The binding site on this target, a DUF4440 domain-containing protein from Ferruginibacter, poses a problem of mixed chemistry. One face of a helix offers alanines and isoleucines interspersed with lysine and glutamate, with strand residues alongside. A binder has to cover the nonpolar patches while accommodating charges of both signs. We follow a 63-residue minibinder as mutations are tried on the best design so far, the parent sequence. All structures and binding outcomes here are computed estimates, and none has been measured.

Target sequence: MRRKKFYFLLMPFFLLTACYQTAGIKDATEQKAEMIAAEISFSEMSKQKGTRAAFMQFIDSNGVLLRPNCFPLVGADAIDFISQSNDTAYTMIWQPKGGNIAASGELGYTFGVYSVLPKNKVAAMHGTYVNIWKKQVNGSWKLLLDSGNEGIDIQK

Starting binder: PDPMAALVRLFEPYGYKDPEAQVRYLGMFSRPELIMLEKRMLDRVEPEDRERVREIFRRAMER

Structure prediction before any mutation:
């Protein structure tokens, strides 16, 4: 007699499941957009004000730099490395190719290609990178980790 | 932090005048993420910008 009772019992369960999934996804997407915008701003500052200034602005006080022929540069050592760098002979820019963010929305990564454009007209150099980002309590994003690889040829 | 401000900053280096860069950056998002971001952006832009925003998101989703 009553196929309706069977369908009625399934509807409430289905609605609860859909509500659960929707609530869990919302915040991560907007935070991912913020993180990628921070990545783009970081590259734009390097272009406009120099790579040293860009890293000093964005590096976390406990940030990490992974560099060729160096042990990991952590916190004060990373900041000292940045402060002593000389960026007057080149322009460095980068372009994110992708990234993702934890479901909680405050920690994520970006990766892409960087270019070093020497001011003396020699050929540009290219490499790949990864950045790890964290949203601070005040809502700004800071660079927790930067690492890169050298030696790609992106000429056609 | 205003979610709309984050979306504006995503396009700020290019504004609406470099649609190829905008499509490229949107390529870092999944289709469900793009659907949500488009809705949010259309709610915040002026009426004369809406068709350009829709076209950019359509191109990003076609990738």
């Amino acid at each position: 007699m009553r196929r309706k009772k069977f369908y009625f019992l399934l509807m409430p369960f289905f609605l609860l499941t859909a509500c659960y999934q929707t609530a869990g996804i919302k915040d991560a997407t907007e935070q991912k957009a913020e993180m990628i915008a921070a990545e783009i701003s970081f590259s734009e500052m390097s272009k406009q004000k120099g790579t040293r200034a860009a890293f000093m602005q964005f590096i976390d006080s406990n940030g990490v730099l992974l560099r060729p022929n160096c042990f990991p540069l952590v916190g004060a050592d990373a900041i000292d490395f940045i402060s002593q760098s000389n960026d007057t002979a080149y322009t460095m820019i980068w372009q994110p190719k992708g990234g993702n963010i934890a479901a909680s929305g405050e920690l994520g990564y970006t990766f892409g290609v960087y270019s070093v454009l020497p001011k003396n007209k020699v050929a540009a150099m290219h490499g790949t990178y990864v950045n790890i980002w964290k949203k601070q309590v005040n809502g700004s994003w800071k660079l927790l980790l930067d690492s890169g690889n050298e030696g790609i040829d992106i000429q056609k | 932090p205003d979610p709309m401000a984050a979306l504006v900053r995503l396009f700020e280096p290019y504004g609406y005048k470099d649609p190829e860069a905008q499509v490229r950056y949107l390529g870092m998002f999944s289709r469900p993420e793009l659907i949500m971001l488009e809705k949010r952006m259309l709610d915040r832009v002026e009426p004369e910008d809406r068709e350009r925003v829709r076209e950019i998101f359509r191109r990003a989703m076609e990738r």

## Candidate 1: Y25F/M36I

The binder's Tyr25, in helix 2, lies against target Ile40 and Pro96, and its Met36, in helix 3, touches target Thr29. From the predictions, one would expect the Y25F/M36I variant to bind more tightly than the starting design. Phe25 contacts target Ile36 and Ile40, the new isoleucine keeps Thr29, and binder Leu37 and Arg40 gain packing against target Ala33 and Glu30, respectively. A ring without a hydroxyl may suit the isoleucines better, though either mutation could be responsible. Both carry forward.

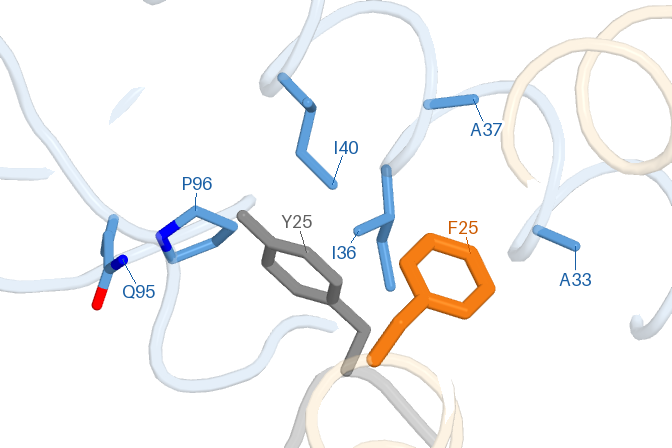
Y25F near target Ile36, Ile40 and Pro96, with the old side chain gray, the new one orange and target residues blue. The close-ups each come from a single predicted structure, whose polar contacts are dashed; only those that persist from model to model count as bonds in the text.

## Candidate 2: F29Y/R40Y

Binder Phe29, in the loop after helix 2, rests on target Lys32, Ala33 and Ile36, while Arg40 in helix 3 forms a salt bridge with target Glu30. When you put F29Y/R40Y into the binder, predicted affinity falls sharply, and no reliable bound arrangement emerges. Tyrosine cannot replace arginine's charge, and at position 29 it may push a hydroxyl into a nonpolar contact.

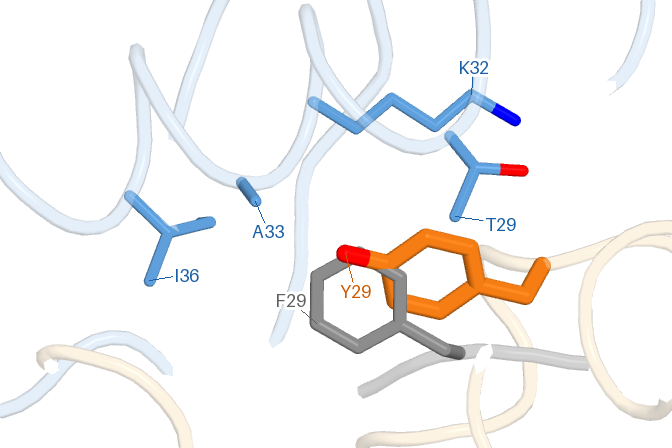
F29Y beside target Lys32, Ala33 and Ile36.

## Candidate 3: M4I/L37I

Met4, in the binder's first helix, touches target Glu30, and Leu37 in helix 3 covers target Thr29 and Ala33. My guess, going by the modelling, is that M4I/L37I greatly weakens binding. The complex is too uncertain to read contacts from. Isoleucine branches at its beta carbon, next to the backbone, which could alter the fit or strain either helix.

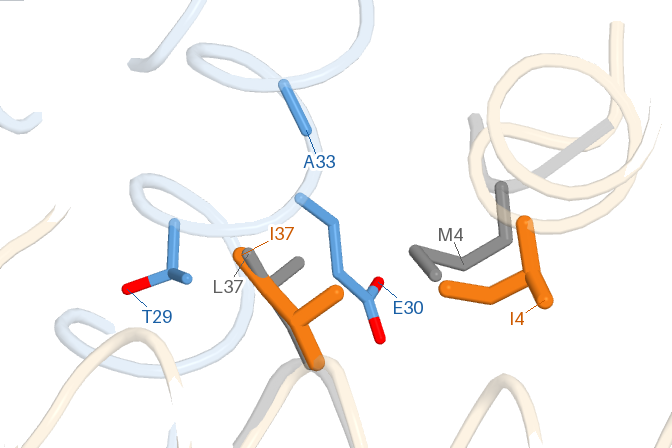
L37I and M4I with target Thr29, Glu30 and Ala33.

## Candidate 4: L10Y/F29Y

Binder Leu10, in helix 1, meets target Ile40, and Phe29 sits on target Lys32, Ala33 and Ile36. One would expect the L10Y/F29Y variant to bind far more weakly than the parent sequence. It has no convincing placement on the target. Both mutations add a hydroxyl at a largely nonpolar contact. Tyr29 is a suspect for the second time, but again it is not tested alone.

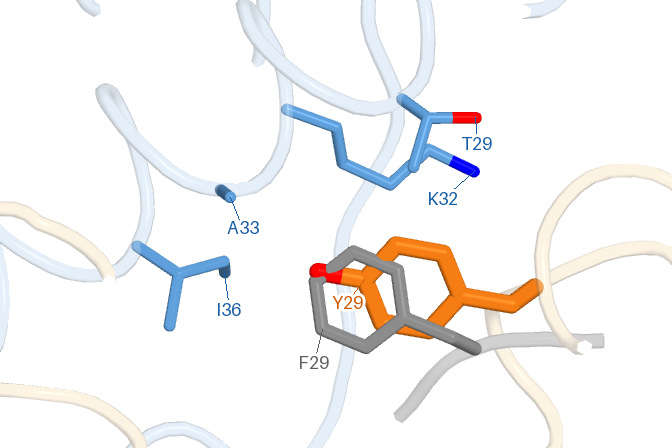
F29Y among target Thr29, Lys32, Ala33 and Ile36.

## Candidate 5: L10W/E33R

Here the binder changes at Leu10, against target Ile40, and at Glu33 in helix 3, which touches target Thr29 and pairs with Lys32. With L10W/E33R in place, computed affinity drops steeply, and the binding mode is unresolved. Arginine would put a positive charge beside that lysine, and tryptophan may be too bulky for leucine's space.

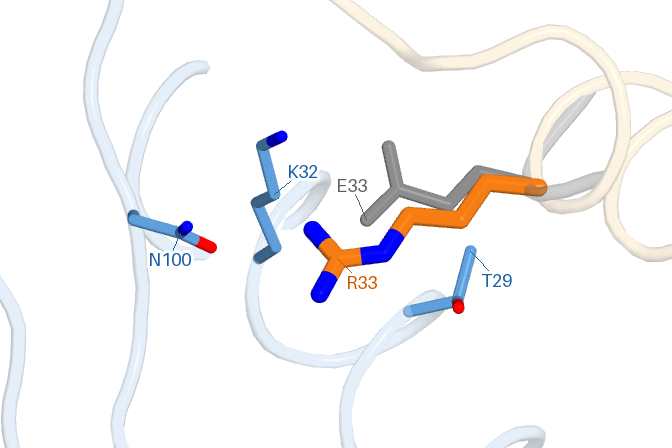
E33R overlaid on the parent sequence's pose, near target Thr29 and Lys32.

## Candidate 6: F29M

This single mutation replaces the binder ring that spans target Lys32, Ala33 and Ile36. My reading of the prediction is that F29M weakens binding. Met29 keeps Lys32 and Ala33 but loses Ile36, and binder Leu37 loses target Thr29. Because the mutation stands alone, we can assign it the effect. Hydrophobicity is apparently not enough here: a broad, rigid ring probably covers the patch better than a flexible chain.

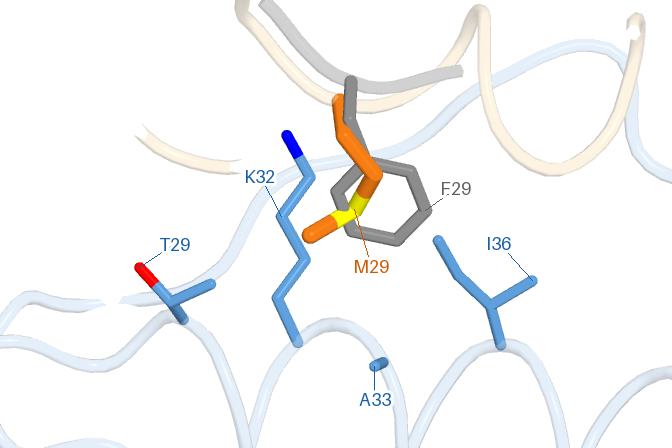
F29M with target Lys32, Ala33 and Ile36.

## Candidate 7: M28K/D43G

Binder Met28, in helix 2, nestles against target Ile36, Pro96, Lys97 and Gly98, and its backbone hydrogen-bonds to target Lys32. Asp43, in helix 3, has no lasting target contact. The M28K/D43G variant would be expected to bind much more weakly, and the model cannot dock it with confidence. Lysine may be costly to bury between helix and strand, while glycine could loosen the binder's own helix.

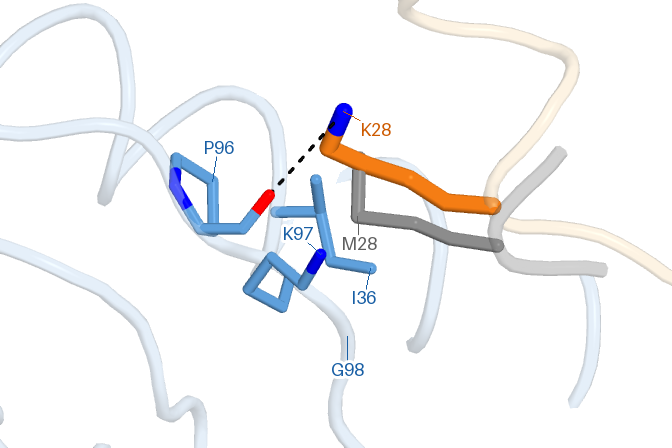
M28K near target Ile36, Pro96, Lys97 and Gly98.

## Candidate 8: E33K/I36Q

Binder Glu33 and Ile36 both touch target Thr29, and the glutamate also bridges to target Lys32. When you introduce E33K/I36Q, predicted affinity falls a long way, leaving no trustworthy complex to inspect. The likely costs are repulsion between two lysines and a polar amide in place of a hydrocarbon contact.

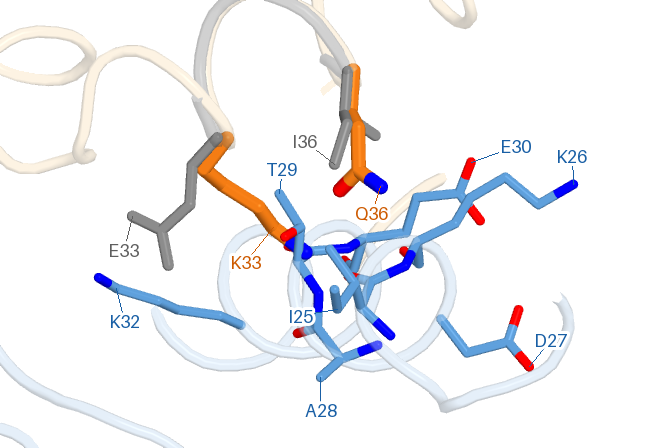
E33K/I36Q overlaid on the parent sequence's pose, around target Thr29, Glu30 and Lys32.

## Candidate 9: P3A/E33R

Pro3, in the binder's opening loop, leans on target Glu30, and Glu33 is the partner of target Lys32. My guess from the calculation is that P3A/E33R severely weakens binding. Its position on the target is uncertain. Three different pairings now share a positive charge at position 33 and the same outcome, which points to the charge reversal, though losing proline's rigidity may contribute.

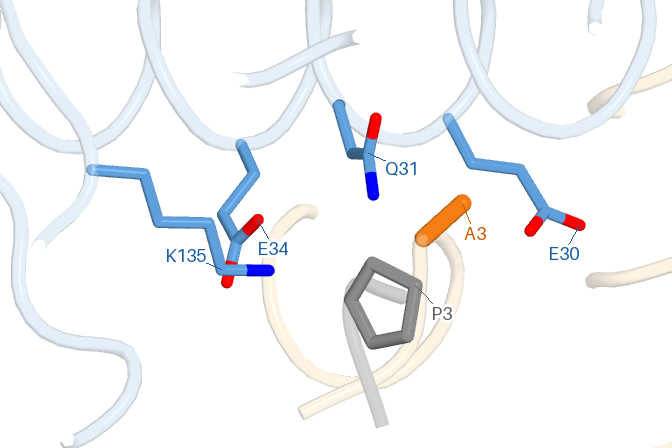
P3A overlaid on the parent sequence's pose, near target Glu30 and Glu34.

## Candidate 10: M28Q/R40H

Binder Met28 lies between target Ile36 and the strand from Pro96 to Gly98, while Arg40 pairs with target Glu30. One would expect the M28Q/R40H variant to bind far less tightly than the parent sequence. No dependable contacts emerge. Glutamine, like lysine before it, gives position 28 a polar tip, and histidine is shorter than arginine and mostly neutral. Either could account for the result.

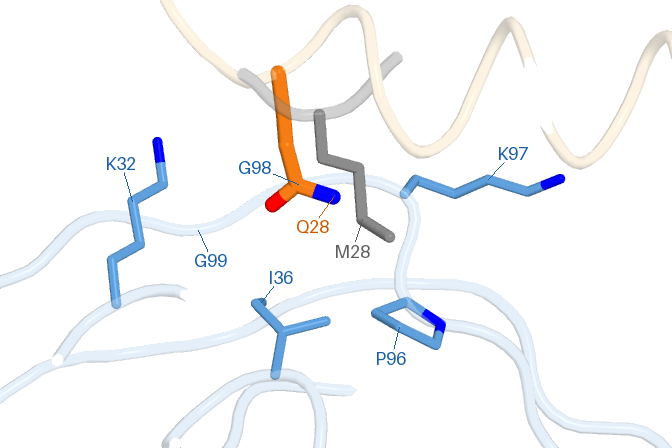
M28Q with target Lys32, Ile36 and the strand around Lys97.

## Candidate 11: I36L/L37V

Binder Ile36 and Leu37 both rest on target Thr29, with Leu37 also reaching target Ala33. Put I36L/L37V into the binder and modelled affinity falls heavily, with no well-defined complex. Even conservative swaps can matter. Position 36 has accommodated both methionine and isoleucine, so suspicion leans toward position 37, where valine repeats the beta branching of candidate 3.

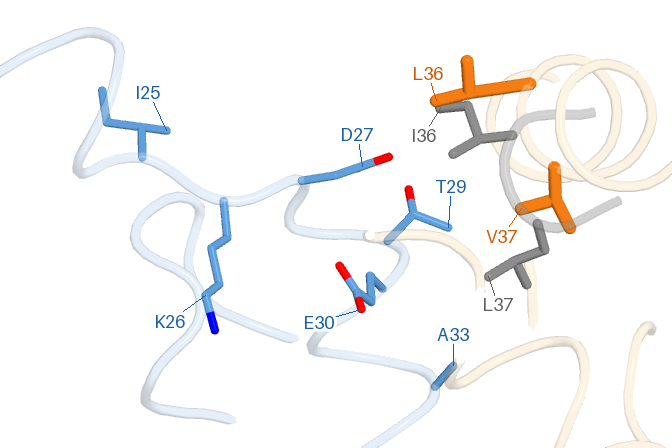
I36L/L37V near target Thr29, Glu30 and Ala33.

## Candidate 12: L7V

Binder Leu7, in helix 1, only grazes target Ala33. My reading of the model is that L7V greatly strengthens binding. Val7 settles against target Ala33 and Glu34, although binder Leu37 gives up target Thr29. A shorter side chain making better contact suggests that leucine was holding the helices apart. The gain belongs to this one mutation, which joins the parent sequence.

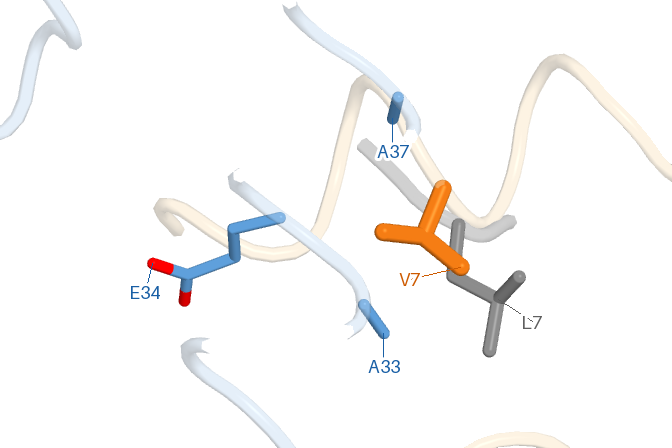
L7V beside target Ala33, Glu34 and Ala37.

## Candidate 13: F25T/E33L

Binder Phe25 now covers target Ala33, Ile36 and Ile40, and Glu33 touches target Thr29 while holding its salt bridge to Lys32. The F25T/E33L variant would be expected to bind much more weakly, and its docking is unreliable. Threonine probably leaves much of the nonpolar patch uncovered. Leucine removes the salt bridge without adding repulsion, so the loss of that pairing is what all the replacements at position 33 share.

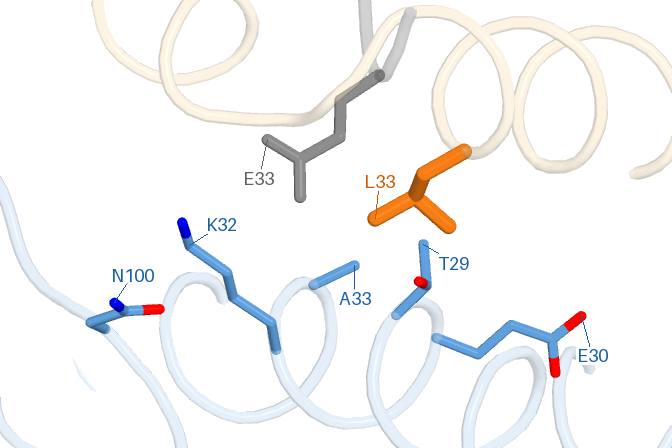
E33L near target Thr29, Lys32 and Ala33.

## Candidate 14: Y14R/M61F

Neither Tyr14, in a binder loop, nor Met61, in helix 4, is in sustained contact with the target. When you put Y14R/M61F into the binder, predicted affinity rises. The new residues stay off the interface too. Elsewhere, binder Pro3 gains target Glu30 and Leu37 regains Thr29, while Met4 and Val7 lose target Glu34. These small shifts do not explain the gain, which may come through the binder's own fold. Both mutations carry forward.

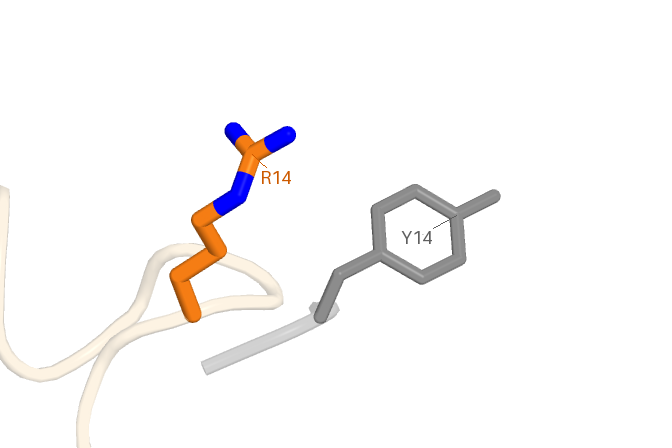
Y14R with the old binder overlaid on the new pose and no target residue close enough to draw.

## Candidate 15: A5P/A6G

In binder helix 1, Ala5 makes no consistent target contact and Ala6 just brushes target Ala37. My guess, based on the prediction, is that A5P/A6G weakens binding. Pro5 grazes target Glu34, the backbones of Gly6 and Val7 hydrogen-bond to it, and Met4 and Val7 pack against it, but binder Pro3 loses both Glu30 and Glu34. Proline and glycine may reshape the start of the helix at a cost that the new hydrogen bonds do not repay.

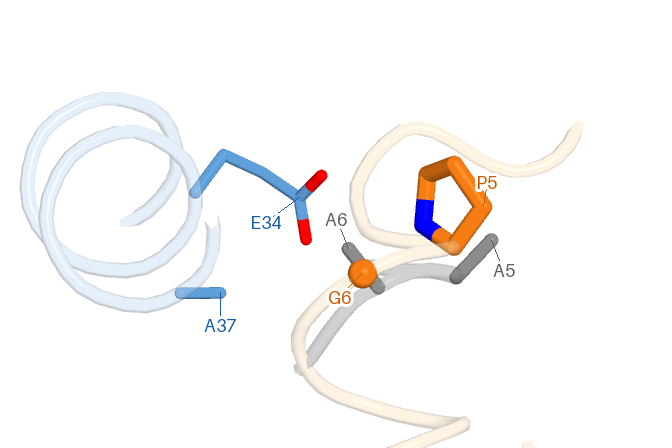
A5P/A6G near target Glu34 and Ala37.

## Candidate 16: V53T/R63Q

Binder Val53, in helix 4, and the terminal Arg63 have no steady contact with the target. One would expect the V53T/R63Q variant to bind more weakly than the parent sequence. Neither replacement engages the target, but binder Tyr16 loses its contact with target Ile40. An indirect change in the fold is plausible, though the contacts leave the cause unclear.

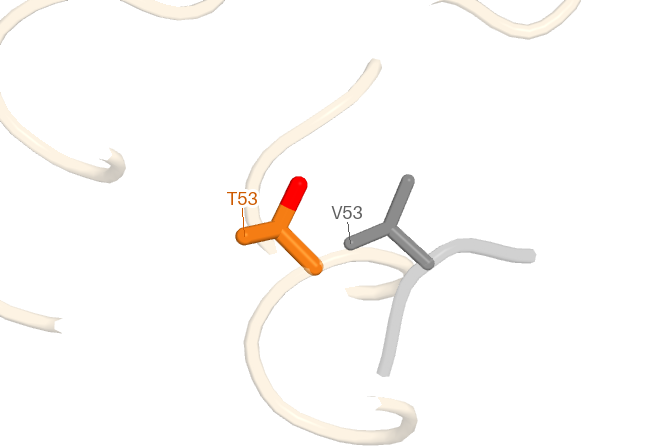
V53T, with no target residue close enough to draw.

## What the target wants

The best design is candidate 14, which carries L7V/Y14R/Y25F/M36I/M61F. It has a confidently modelled interface and is predicted to bind far more tightly than the starting binder.

Final binder: PDPMAAVVRLFEPRGYKDPEAQVRFLGMFSRPELIILEKRMLDRVEPEDRERVREIFRRAFER

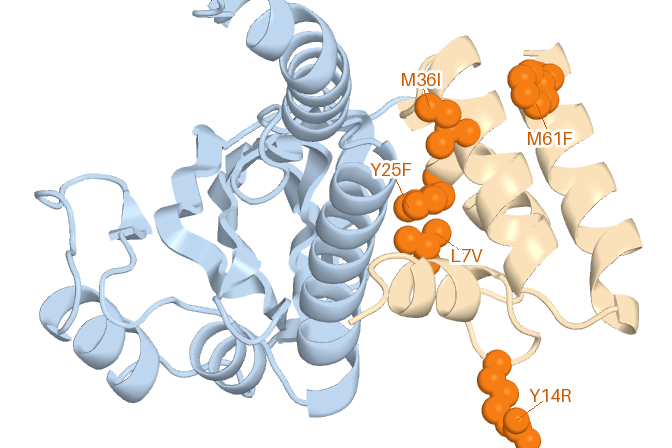
The final complex, with the target pale blue, the binder pale orange and side chains that differ from the start as orange spheres.

The predictions favor nonpolar cover for target Ala33, Ile36, Ala37 and Ile40, supplied by the binder's compact Val7, its Leu10, and the rings of Phe25 and Phe29, with Tyr16 also on Ile40. Binder Met28 extends that cover to the target's Pro96 to Gly98 strand, and binder Ile36 and Leu37 sit on target Thr29. They also favor complementary charges: binder Glu33 for target Lys32, and binder Arg40 and Arg44 for target Glu30, which Pro3 and Met4 also touch.

The firmest lessons come from the single mutations, where the predictions prefer valine to leucine at binder position 7 and phenylalanine to methionine at 29. More tentatively, since the evidence comes from pairs, they argue against removing the charges at 33 and 40, polar side chains at 28, a small one at 25, tyrosine at 29, large aromatics at 10, beta branching at 37, and proline with glycine at 5 and 6.